The target was the POU-specific domain of POU domain, class 5, transcription factor 1.3 from Xenopus tropicalis.

Target sequence: EDGTTLEEMEEFAKELKQKRVALGYTQGDIGHALGILYGKMFSQTTICRFESLQLTFKNMCKLKPLLEQWLGEAE

Starting minibinder: MKKLSRSEILKILIRKQPAEMRANGITDEILIAYADAQEQGKFDELPKRTQRVVRRVNRQMGREYRRALQ

Here is the predicted structure of the unmutated complex.
Amino acid sequence: EDGTTLEEMEEFAKELKQKRVALGYTQGDIGHALGILYGKMFSQTTICRFESLQLTFKNMCKLKPLLEQWLGEAE
Amino acid sequence: MKKLSRSEILKILIRKQPAEMRANGITDEILIAYADAQEQGKFDELPKRTQRVVRRVNRQMGREYRRALQ
């Protein structure tokens, strides 16, 4: 169940980048963190494409829940 | 006594991950291929030993992370 609009996804990507930078994570770090935390490892390139909105919307919807979980853990 | 934040603990484990993988026979190149296969949905095209080892190491490190939070 995910009613995320394109506009909401754009805002999430911006928030993700801001929080990542503030916490001192690289894009590669996020990909590795998801592997350690949730067993689904992603490359630096995939995270980069997410933040620059260069993934398909379908693929972004798949990643968003995992990235949201990381955001809640990173505090 | 210093208590590390969740983020500090996770960063330590992220930095250890490549070395833990190498100690189990997973080179940096293999790990990158694993991550790309995960993204592309081609995970089953990797050798089963590679899949088993990477999953085991990540699971062990996830357990280490959760234990450190206690």

All structures and outcomes here are computed predictions, untested at the bench.

## Variant 1: S7N

Ser7, in binder helix 1, hydrogen-bonded to target Tyr25. With S7N, engagement with the target was predicted to be enhanced, and the edit was kept. Asn7 held that bond, rested against target Tyr25 and Ala74, and bonded to the Ala74 backbone. Its longer amide probably let it bridge the two.

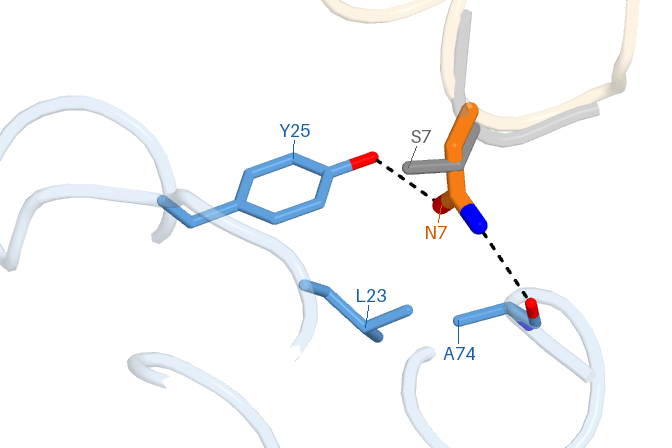
S7N with target Leu23, Tyr25 and Ala74, showing the old side chain in gray, the new in orange and target residues in blue. Here and below, any dashes link polar atoms that lie close in one sampled model; some don't hold up in repeat predictions, and the text doesn't count them.

## Variant 2: N58R

Asn58, in binder helix 3, lay against target Gly35. N58R was likely a major setback and was dropped. No reliable bound arrangement emerged, so I can only suggest that arginine was too long to fit so near the target's backbone.

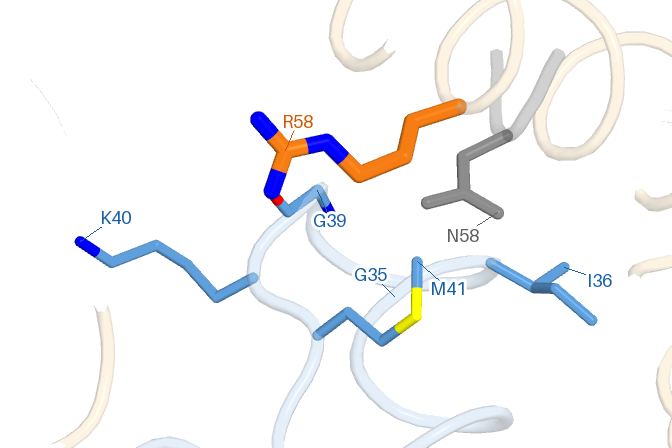
N58R with target Gly35, Ile36 and Met41.

## Variant 3: N7Y

N7Y replaced the binder asparagine bridging target Tyr25 and Ala74. So here was the deal: modelled binding was worse, and Asn7 stayed. Tyr7 touched both residues and target Leu23, but bonded to Tyr25 through its backbone and lost the Ala74 bond. A compact polar side chain apparently mattered more than added surface.

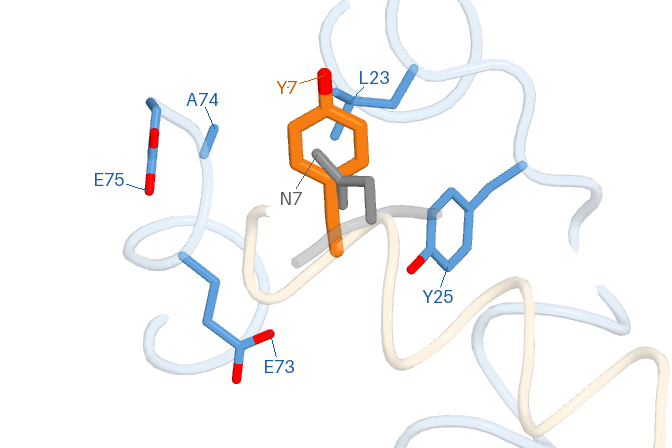
N7Y with target Leu23, Tyr25 and Ala74.

## Variant 4: I14V

Binder Ile14, in helix 1, nestled among target Tyr25, Asp29, His32 and Ala33. When introduced, I14V had little effect on predicted binding and was not kept. Valine lost Tyr25 but reached the other three, which seemed to be enough.

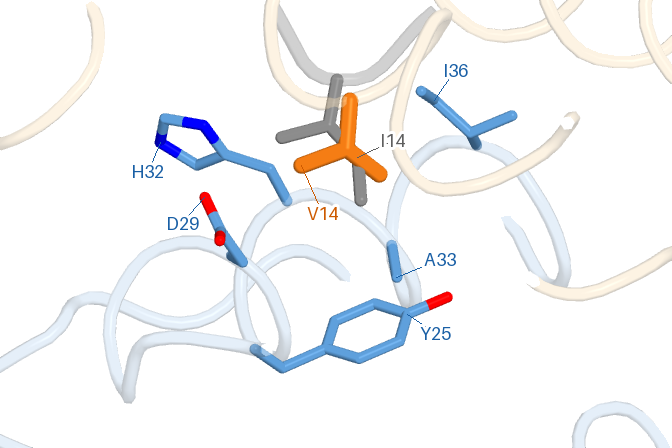
I14V with target Tyr25, Asp29, His32 and Ala33.

## Variant 5: N58A

N58A shortened the binder side chain resting on target Gly35. What it did to computed binding was weaken it, so Asn58 remained. Alanine made no lasting target contact. Together with the arginine result, this suggested a gap suited to a medium-sized residue.

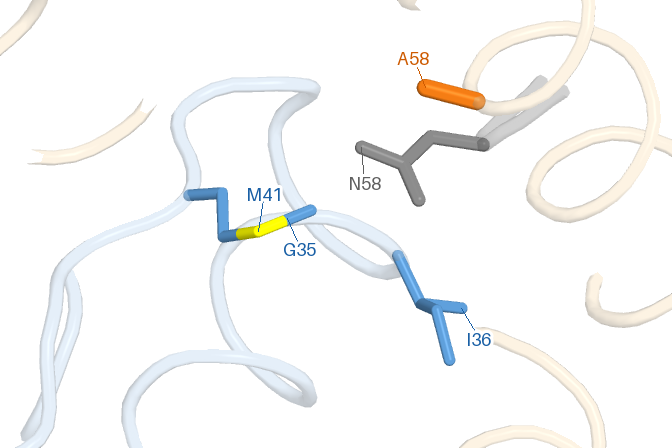
N58A with target Gly35, Ile36 and Met41.

## Variant 6: N7S, E39D and Q40D

Binder Asn7 bridged target Tyr25 and Ala74. In binder helix 2, Glu39 hydrogen-bonded to target Thr46, while Gln40 had no regular partner. With N7S, E39D and Q40D together, engagement was expected to be impaired, and all were discarded.

Asp39 bonded to target Ser43 and Thr46, Asp40 stayed unengaged, and Ser7 retained only the Tyr25 bond. Undoing S7N plausibly contributed, though the aspartates' effects could not be separated out.

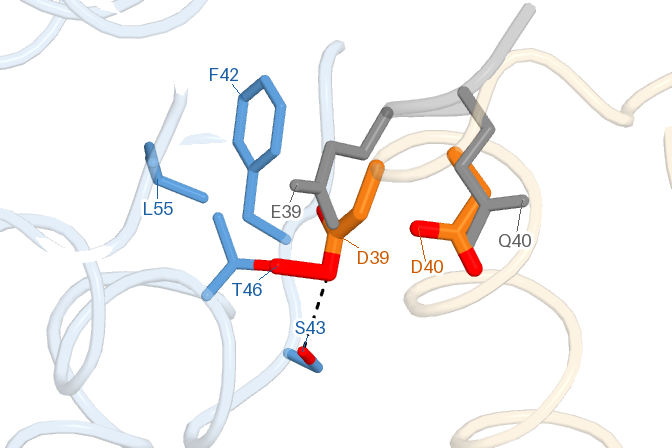
E39D and Q40D with target Phe42, Ser43, Thr46 and Leu55.

## Variant 7: R15N

Arg15, in binder helix 1, only grazed target Asp29. R15N was likely a wash and was not carried forward. Asn15 had no persistent target contact. Despite their opposite charges, the original pair probably met too loosely to contribute much.

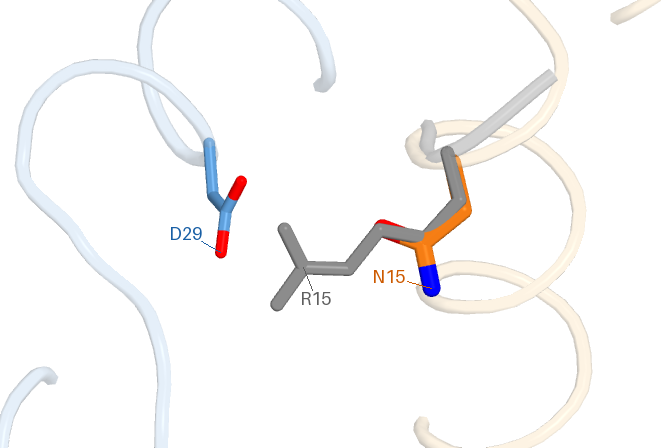
R15N with target Asp29.

## Variant 8: Q17W

Binder Gln17, in helix 1, hydrogen-bonded to target His32 and lay against both it and Ile36. The deal with Q17W was far worse predicted binding, so glutamine stayed. Tryptophan touched target Met41 instead, while binder Leu10 lost target Ala33 and binder Ile14 lost target Tyr25. The bulky ring probably disturbed the helix's seating as well as costing a hydrogen bond.

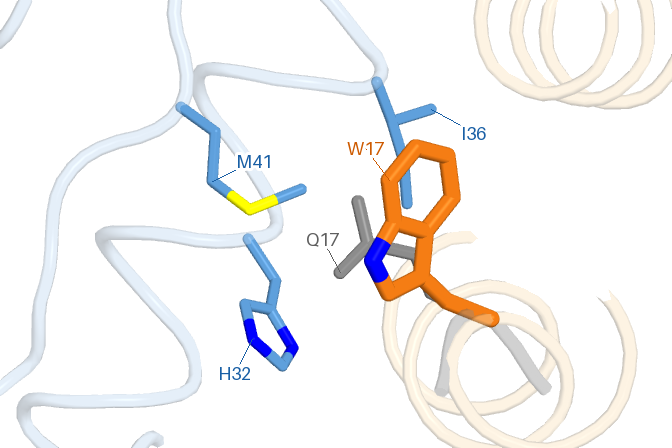
Q17W with target His32, Ile36 and Met41.

## Variant 9: M61S

Met61, in binder helix 3, leaned on target Ile36. When introduced, M61S made essentially no difference to modelled binding and was set aside. Serine still touched Ile36, suggesting that this contact did not require a long hydrophobic side chain.

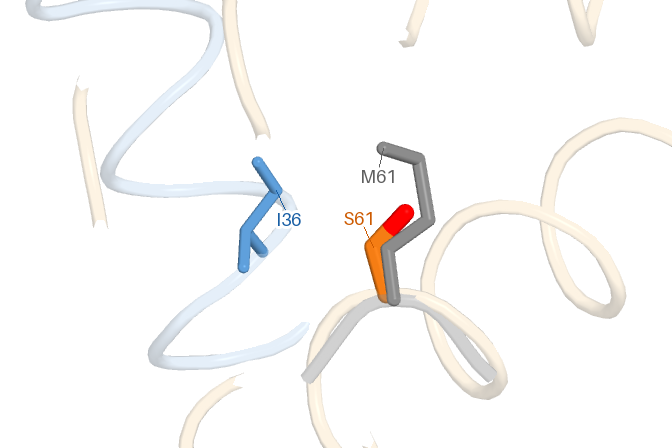
M61S with target Ile36.

## Variant 10: I14R, E39I and Y65F

These edits spanned all three binder helices. Ile14 contacted target Tyr25, Asp29, His32 and Ala33, Glu39 bonded to target Thr46, and Tyr65 rested on target Leu37. What I14R, E39I and Y65F did to predicted binding was weaken it severely, and none was kept.

The binder could not be placed with confidence. Crowding a charge into position 14 or removing the hydrogen-bonding group at 39 might have hurt, but no single edit could be blamed.

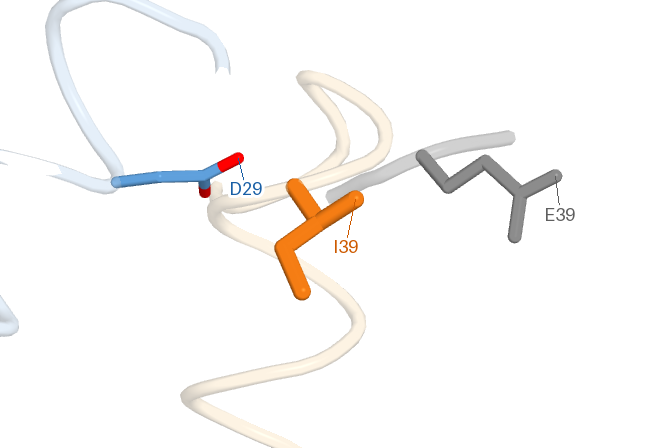
E39I with target Asp29, with the old binder laid onto the new pose.

## Variant 11: I32E

Binder Ile32, in helix 2, had no sustained contact with the target. Once the binder took on I32E, its computed engagement was slightly enhanced, making this the best design so far. Glu32 had no steady partner either, so the contacts did not explain the small gain.

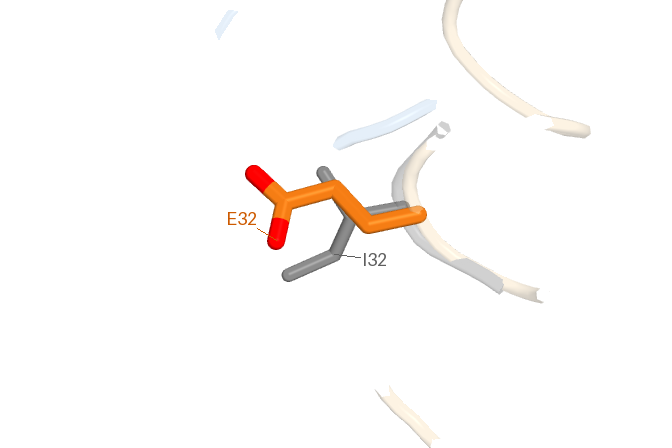
I32E, with no target residue near enough to draw.

## Variant 12: P18R, M21F and M61L

Pro18 and Met21, in binder helix 1, lacked stable target contacts, while binder Met61 touched target Ile36. Combining P18R, M21F and M61L was likely an improvement, and all three were carried forward.

Arg18 formed a salt bridge with target Asp29 and touched target His32, Phe21 settled against target Met41, and Leu61 maintained the Ile36 contact. Both charge pairing and an aromatic ring against methionine made chemical sense, but no variant isolated any of these edits.

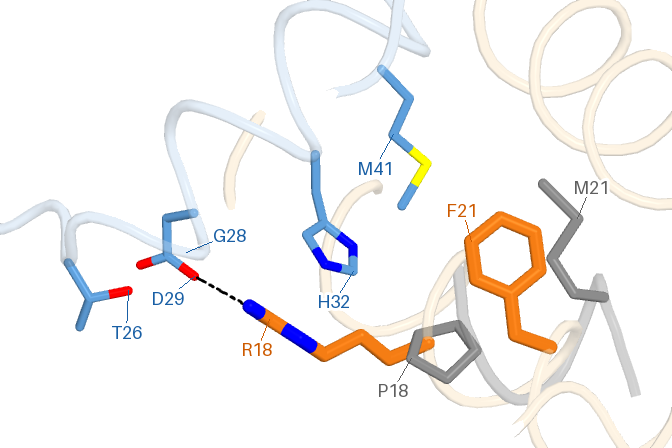
P18R and M21F with target Asp29, His32 and Met41.

## Variant 13: A35G

Ala35, in binder helix 2, sat against target Phe42 and Ser43. Here was the deal with A35G: it was predicted to bind slightly better, and it was kept. Glycine only skimmed the target, but binder Gln38 gained contact with target Phe42, and binder Val54 with target Met41. Removing the methyl may have let this target loop settle differently, offsetting glycine's usual cost in a helix.

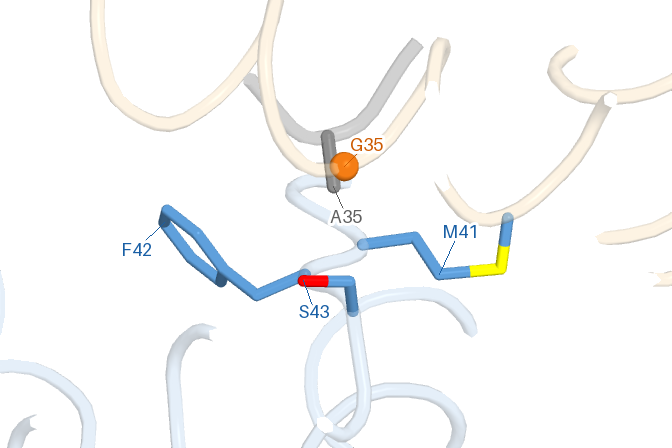
A35G with target Met41, Phe42 and Ser43.

## Variant 14: K11M

Binder Lys11, in helix 1, lay along target Tyr25 and hydrogen-bonded to the backbone of target Leu23. When introduced into the best design so far, K11M impaired predicted binding and was dropped. Methionine preserved the Tyr25 contact but could not donate the hydrogen bond, which probably accounted for some of the loss. The bond from binder Gln17 to target His32 also disappeared.

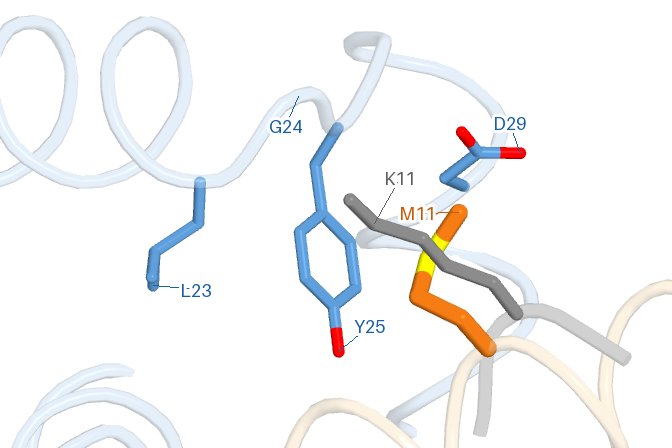
K11M with target Leu23, Gly24, Tyr25 and Asp29.

## Variant 15: L31A

Leu31, in binder helix 2, by now only brushed target His32 and Met41. What L31A did to modelled binding was strengthen it, and the edit was kept. Ala31 touched the same pair just as lightly, while binder Glu32 gained contact with target Gln44 and lost a hydrogen bond to target Thr45. Less bulk may have eased the fit, though the contacts gave no clear explanation.

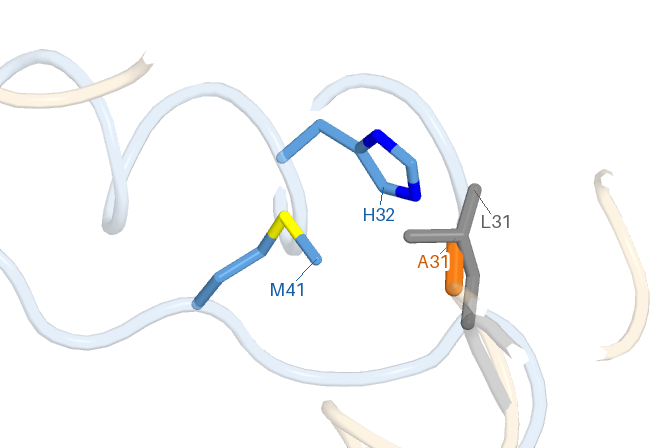
L31A with target His32 and Met41.

## The design and its interface

The best design overall carried S7N, P18R, M21F, L31A, I32E, A35G and M61L. It was predicted to bind far better than the start, with a confidently modelled interface.

Final sequence: MKKLSRNEILKILIRKQRAEFRANGITDEIAEAYGDAQEQGKFDELPKRTQRVVRRVNRQLGREYRRALQ

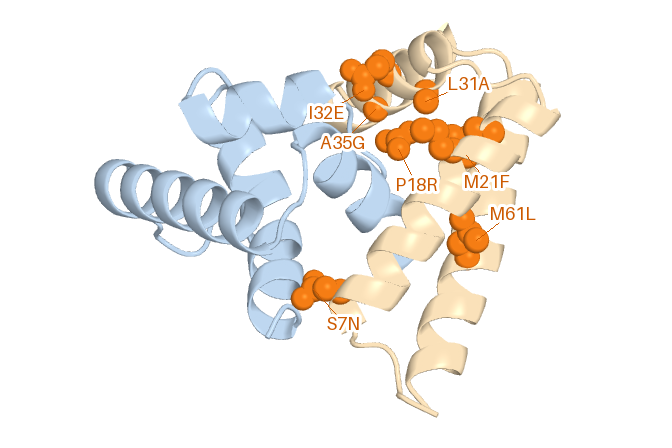
The whole final complex, with the target in pale blue, the binder in pale orange and side chains that differ from the start as orange spheres.

In binder helix 1, the predictions favored aliphatic residues at 10 and 14 against target Tyr25 and Ala33, with valine tolerated at 14. Around them they favored hydrogen bonders: Asn7 for target Tyr25, Lys11 for the target's Leu23 backbone and Gln17 for target His32. Arg18 opposite target Asp29 and Phe21 on target Met41 were supported only as a set with Leu61.

In binder helix 2, they favored small residues at 31 and, slightly, at 35, with a mild preference for glutamate at 32. Binder Tyr34 and Gln38 covered target Met41, while Asp36 bonded to target Ser43 and Glu39 to target Thr46 and Asn59. In helix 3, medium-sized Asn58 suited target Gly35, and Val54, Leu61 and Tyr65 met target Met41, Ile36 and Leu37, respectively.

The changes to avoid in the binder, according to these predictions, were bulky rings at 7 or 17, a much longer or shorter side chain at 58, and loss of the hydrogen-bond donor at 11.